The target is an Lrp/AsnC family transcriptional regulator from Thermoprotei.

Target sequence: MPIYNVYIVSYDEKFIEEVERELSRLSRILKKSRSIVVKSLYYYRVECQGEEELGSALKRLVDVGVISWAKVERTMG

Starting antibody Fv, numbered sequentially along each chain: VH: QVQLVQSGAEVKKPGASVKVSCKAFGYTFTSYDIHWVRQAPGQGLEWVGWIDPNSGKTNYAQKFQGRVTMTRDTSISTAYMELSRLRSDDTAVYYCARYTLASPEDEIWGQGTMVTVSS VL: DIQMTQSPSSVSASVGDRVTIACRASESVKRAFNWYQQRPGKAPQLLIYAASKLASGVPSRFSGSGSGTDFTLTINSLQPEDFATYYCQQLFSYPETFGGGTKLEIK

All structures and outcomes here are computed predictions of the interface, and none has been measured in an experiment.

Round 1 makes VH E105->Y and VL R31->V in the starting design, the first baseline, and predicted affinity falls. VL R31, in CDR-L1, lies against the target's D63 and V64 and hydrogen-bonds to their backbone, while VH E105 only grazes the target's R60. The variant cannot be placed reliably on the target, so the cause of the loss stays open.

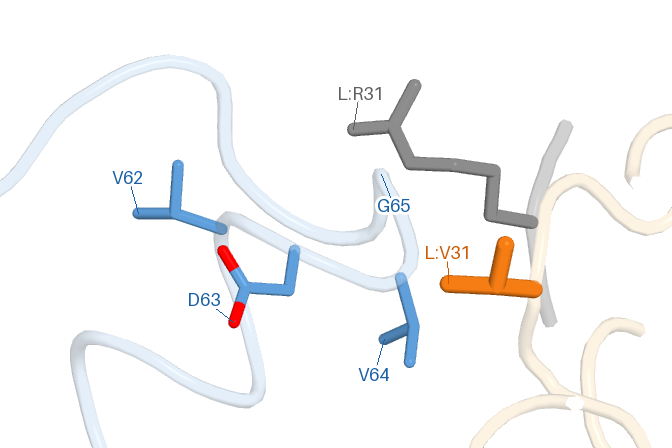
VL R31->V beside target residues V62, D63, V64 and G65, with the old side chain gray, the new one orange and the target's residues blue. Only one of the repeated predictions is pictured each time, with dashes for its possible hydrogen bonds; the text follows the consensus of the predictions, so the two can differ.

Round 2 combines VH S31->K, VH W50->Q and VL K30->Y, and is expected to reduce affinity. In the baseline, the VH S31 backbone bonds to target R25, VH W50 rests against target R21, and VL K30 meets target G65. The new pose is uncertain, but a lysine near one arginine and the loss of an aromatic face beside another are plausible costs.

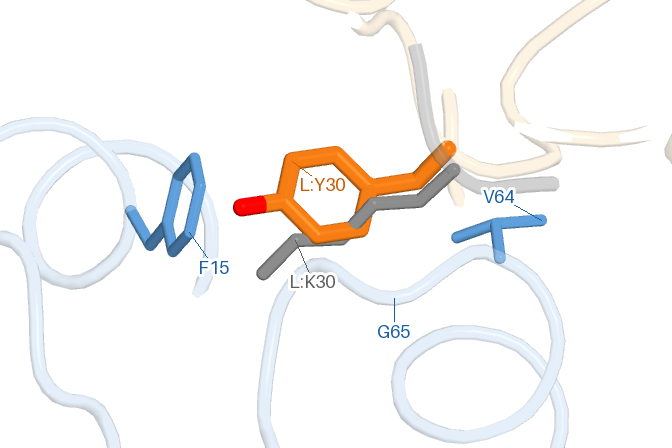
VL K30->Y with target residues F15, V64 and G65.

In round 3, VH S31->D, VH L101->R and VL Y94->R are predicted to weaken binding. VL Y94 normally hydrogen-bonds to target E18, and VH L101 sits loosely by the target's L61, V64 and V66. No dependable pose emerges, though arginine would seem poorly suited to that nonpolar patch.

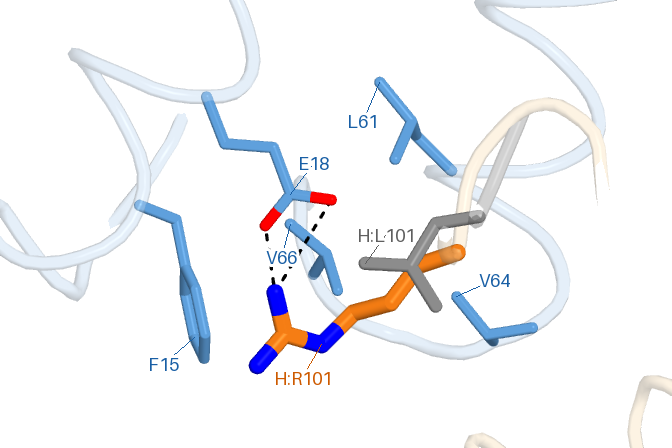
VH L101->R with target residues F15, E18, L61, V64 and V66.

Round 4 pairs VH A102->S with VL K30->R, and predicted affinity rises. The serine, in CDR-H3, keeps alanine's packing against the target's A57 and L61 and its backbone bond to target R60, while adding a hydrogen bond to target E22. The arginine still lies against target G65, but also bonds to its backbone and forms a salt bridge with target D12. Both add polar contacts with little change in shape, so either may contribute. The pair enters the baseline.

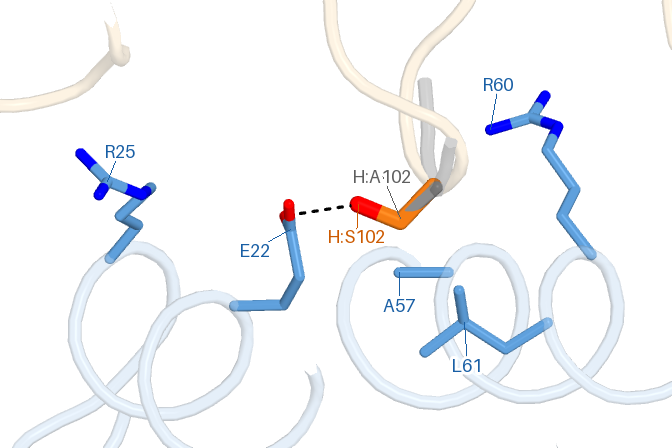
VH A102->S with target residues E22, R25, A57, R60 and L61.

Round 5, with VH Y32->N and VH P104->Y, leaves predicted affinity about level. VH position 32 only brushes target R25 with either side chain, and at VH 104 the packing moves from target R60 to target V64. New contacts appear elsewhere, including a salt bridge from VH E105 to target R60, but bring no clear benefit. Neither mutation is kept.

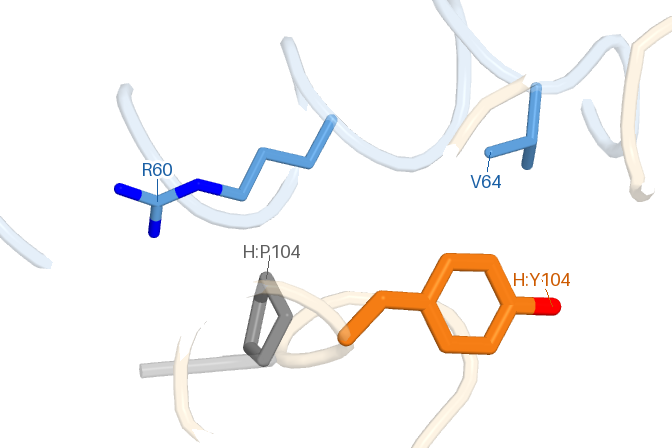
VH P104->Y with target residues R60 and V64.

Round 6 tries VH S102->R and VL R30->Q, and the variant is inferior by the score. VH R102 forms a salt bridge with target E22, but brings its charge close to target R25 and gives up serine's contacts with the target's R60 and L61. VL Q30 loses the bridge to target D12 and scarcely reaches target G65. Repulsion and lost contacts probably outweigh the new bridge, and the baseline stands.

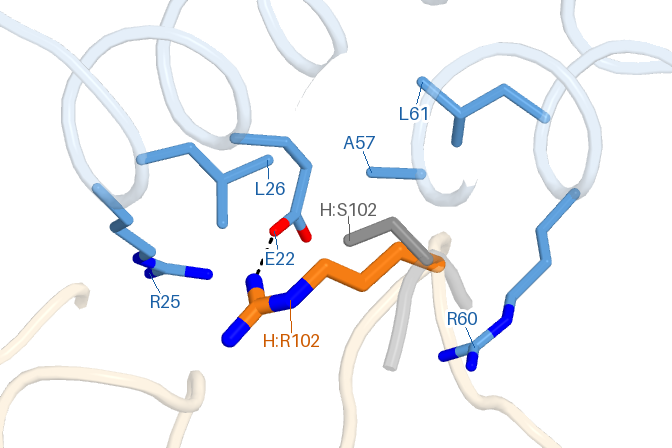
VH S102->R with target residues E22, R25, A57, R60 and L61.

Round 7 brings together VH S31->D, VH D52->E, VL R31->E and VL A50->V, and predicted affinity falls sharply. In the baseline, VH D52 pairs with target R21, VL R31 lies against target V64, and the other two positions make only glancing contact. A longer acid could upset the pairing, and VL E31 could repel target D63. Without a reliable pose, both ideas are conjecture.

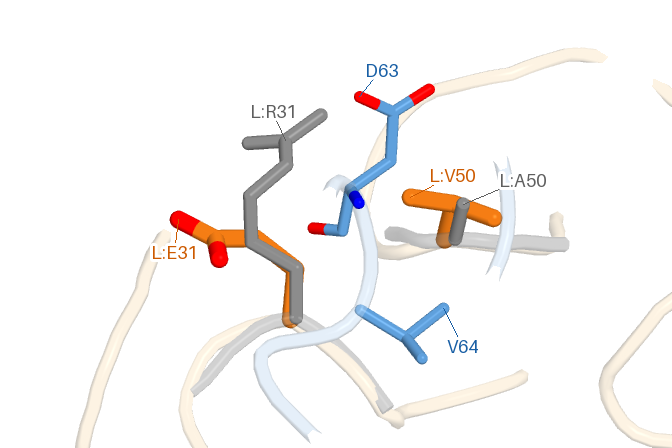
VL R31->E and VL A50->V with target residues D63 and V64.

Round 8 introduces VL A32->L, VL F92->Y and VL E96->W, giving what is expected to be a stronger binder. Where alanine hardly reaches target V64, leucine packs against target F15. The tyrosine, in CDR-L3, preserves phenylalanine's contact with that same ring, adds packing against the target's D12 and K14, and hydrogen-bonds to the aspartate. VL position 96 has no stable target contact before or after.

Elsewhere, VH T100 gains hydrogen bonds to the target's E22 and R25, while some contacts with the target's R60, V64 and G65 lapse. Fuller cover of target F15 and the new polar bonds may explain the gain, although no mutation is isolated. All three are carried forward.

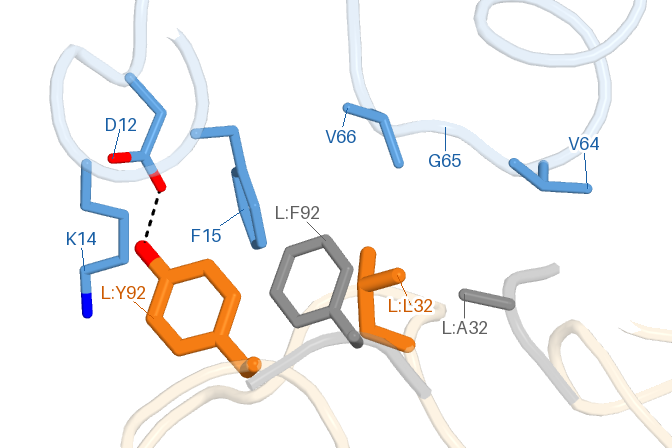
VL F92->Y and VL A32->L with target residues D12, K14, F15, V64, G65 and V66.

Round 9 makes VH Y99->F, VH E105->G, VL R31->K and VL L91->F, a set predicted to strengthen binding. VL F91 packs against target V64, whereas leucine only skims target F15. None of the other new residues holds a steady target contact, and the bond from VL R31 to the target's D63 backbone is lost, so it appears dispensable. Meanwhile VH L101 settles against target F15 and VL L32 against target V64. Closer nonpolar packing is a likely explanation, and all four mutations join the baseline.

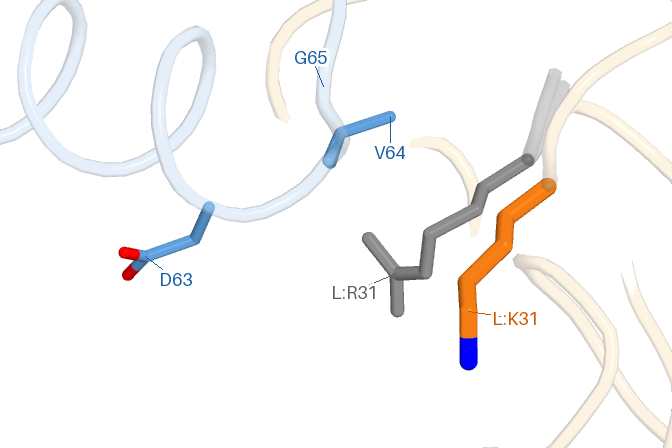
VL R31->K with target residues D63, V64 and G65.

With VH L101->F and VH S102->N in round 10, predicted affinity is essentially unchanged. Phenylalanine retains leucine's packing against the target's F15, E18 and V66, but not L61. Asparagine, like serine, bonds to the target's E22 and R60 and touches target L61. The loop seems to tolerate somewhat larger residues that preserve its nonpolar and neutral polar pairing. The baseline is retained.

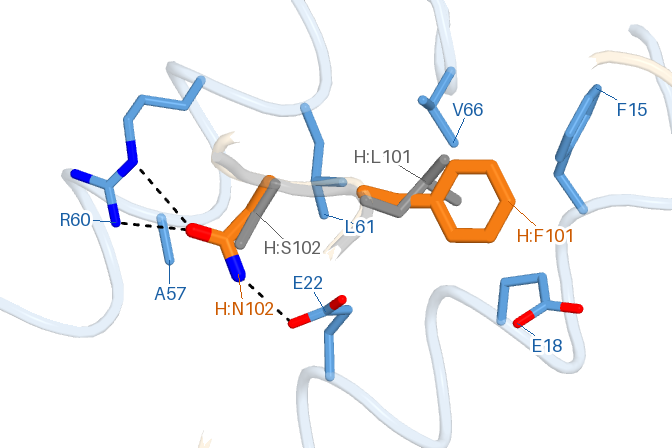
VH L101->F and VH S102->N with target residues F15, E18, E22, R60, L61 and V66.

Round 11 tests VH D33->N, VH T100->Q, VH S103->K and VL S93->D, which together are expected to reduce affinity. VH D33, in CDR-H1, forms salt bridges with the target's R21 and R25, whereas asparagine offers only hydrogen bonds to the target's E18 and R25. VH Q100 keeps the bond to target E22 but loses the one to target R25. VH K103 replaces a hydrogen bond to target R60 with a close approach of like charges. A new bridge from VL D93 to target K14 apparently cannot compensate, and the set is dropped.

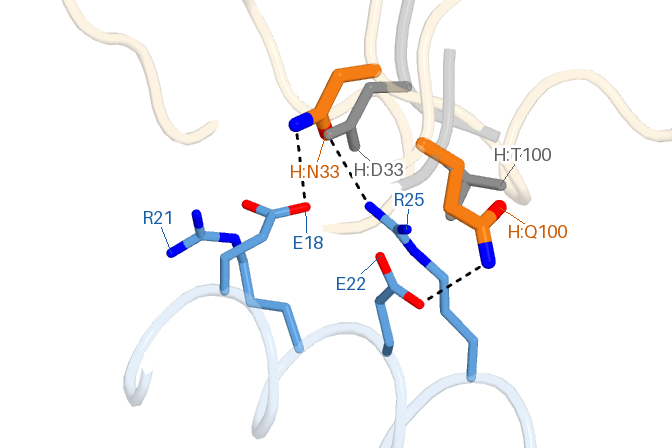
VH D33->N and VH T100->Q with target residues E18, R21, E22 and R25.

Round 12, carrying VH P104->G and VL Y92->W, is inferior to the baseline by the score. Glycine gives up proline's packing against target V64 and may loosen CDR-H3, where VH L101 and VH S103 also lose contacts. Tryptophan still covers the target's K14 and F15 but lacks tyrosine's hydrogen bond to target D12. Either mutation could be responsible.

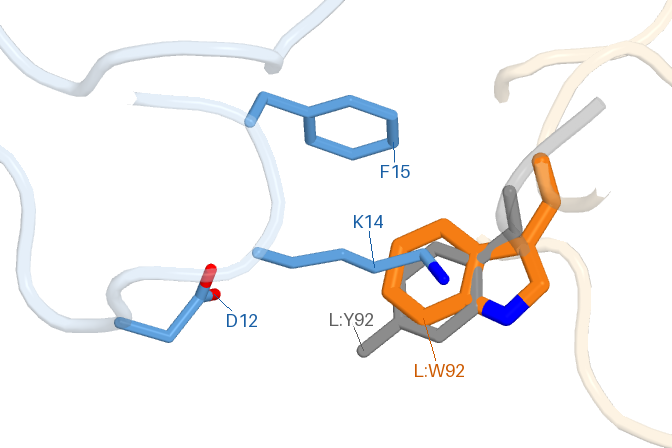
VL Y92->W with target residues D12, K14 and F15.

Round 13 applies VH W50->D, VH N54->L and VL S93->L, and the result is expected to be a much weaker binder. VH L54 lies against target R25 as asparagine does, and VL L93 makes fuller contact with target K14. VH D50, however, finds no steady partner in place of tryptophan's packing against target R21, and CDR-H3 loses contacts too. The large ring may support the site in a way that a short acid cannot, even beside an arginine.

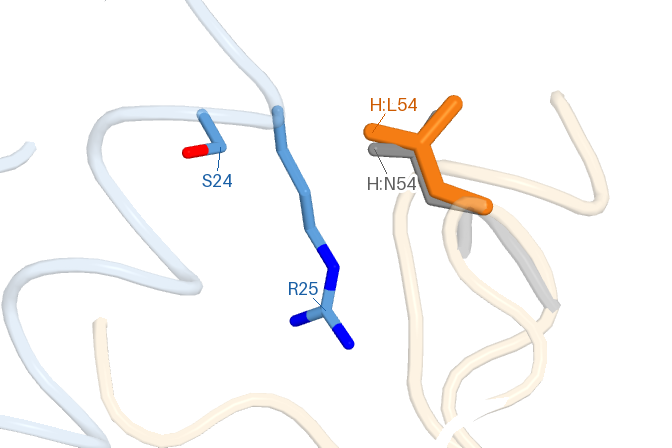
VH N54->L with target residues S24 and R25.

In round 14, VH D33->Y accompanies VL Y92->W, and predicted affinity falls steeply. VH Y33 packs against the target's E18 and R21, but aspartate's salt bridges are gone, as are the links from VH D52 and VH T100 to target R25. VL W92 again lacks the bond to target D12. The loss exceeds that of round 12, which shares the tryptophan, suggesting that packing is a poor substitute for charge at VH 33.

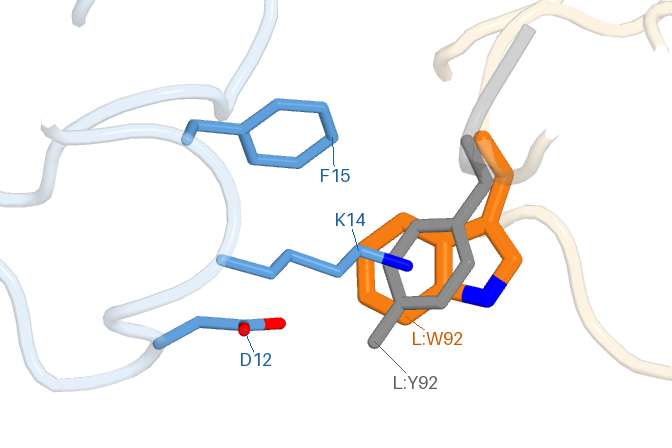
VL Y92->W beside the target's D12, K14 and F15.

Round 15 combines VH D33->Q, VH L101->A, VH S103->R and VL Y92->F, and is predicted to weaken binding greatly. Glutamine forfeits the bridges to the target's R21 and R25. Alanine still touches target E18 but no longer reaches the target's F15, L61 and V66. Arginine puts positive charge near the target's R25 and R60, and phenylalanine has no hydroxyl for target D12. Each is a credible cost, but their shares cannot be separated.

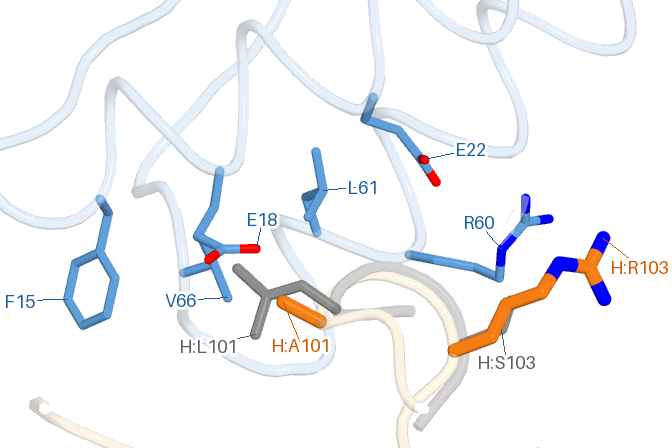
VH L101->A and VH S103->R with target residues F15, E18, E22, R60, L61 and V66.

Round 16 makes VH S31->Y, VH N54->Y, VH S102->D and VL R30->I, and is far inferior by the score. The tyrosines add bulk at positions next to target R25. Aspartate replaces a serine that bonds to target E22, inviting repulsion, and isoleucine cannot reproduce arginine's bridge to target D12. These readings rest on the baseline, since the variant has no trustworthy pose.

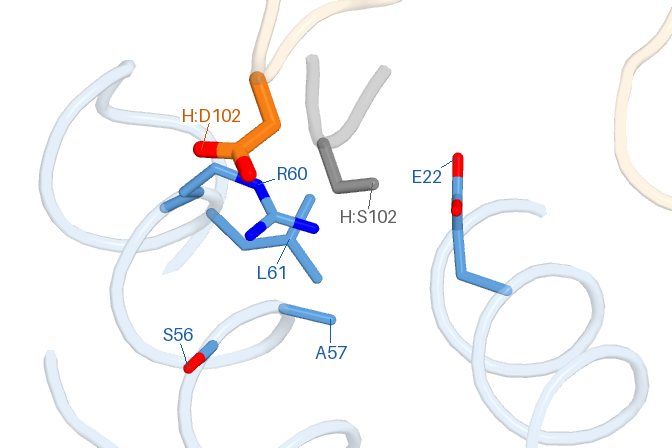
VH S102->D, laid onto the baseline's pose, with target residues E22, S56, A57, R60 and L61.

The best design overall is the baseline from round 9, with a confidently modelled interface and predicted affinity far above that of the start. It carries VH Y99->F, A102->S and E105->G, together with VL K30->R, R31->K, A32->L, L91->F, F92->Y and E96->W.

Final sequence: VH: QVQLVQSGAEVKKPGASVKVSCKAFGYTFTSYDIHWVRQAPGQGLEWVGWIDPNSGKTNYAQKFQGRVTMTRDTSISTAYMELSRLRSDDTAVYYCARFTLSSPGDEIWGQGTMVTVSS VL: DIQMTQSPSSVSASVGDRVTIACRASESVRKLFNWYQQRPGKAPQLLIYAASKLASGVPSRFSGSGSGTDFTLTINSLQPEDFATYYCQQFYSYPWTFGGGTKLEIK

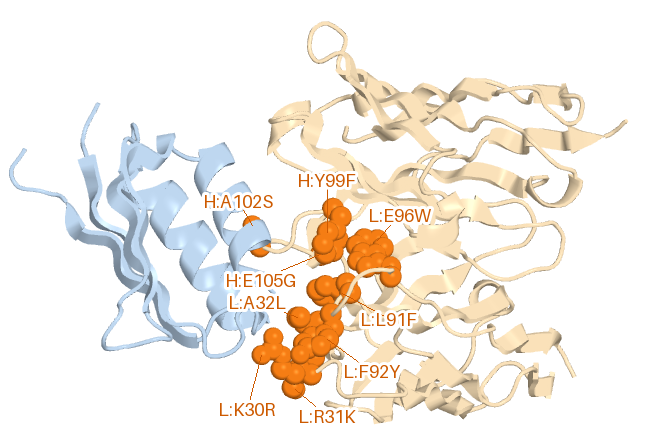
The whole final complex, with the target pale blue, the binder pale orange and the side chains that differ from the start as orange spheres.

The predictions favor a binder that covers this target's nonpolar patch and matches the charges around it, although every preference is inferred from mutations made in groups. The patch, formed by the target's F15, L61, V64 and V66, suits substantial hydrophobic side chains: leucine or phenylalanine at VH 101, leucine at VL 32 and phenylalanine at VL 91, with proline or possibly tyrosine at VH 104.

The target's R21 and R25 are best met by aspartates at VH 33 and VH 52, supported by VH W50. Near the target's E22 and R60, where opposite charges lie close together, the models prefer small, neutral hydrogen-bonding residues: threonine at VH 100, serine or asparagine at VH 102, and serine at VH 103. VL R30 and the hydroxyl of VL Y92 serve target D12, while VH K57 pairs with target E17 and VL Y94 with target E18.

The predictions argue against removing the acid at VH 33 or the ring at VH 50, shrinking or charging VH 101, and placing either charge at VH 102 or a positive one at VH 103. They also disfavor giving up the positive charge at VL 30 or the hydroxyl at VL 92.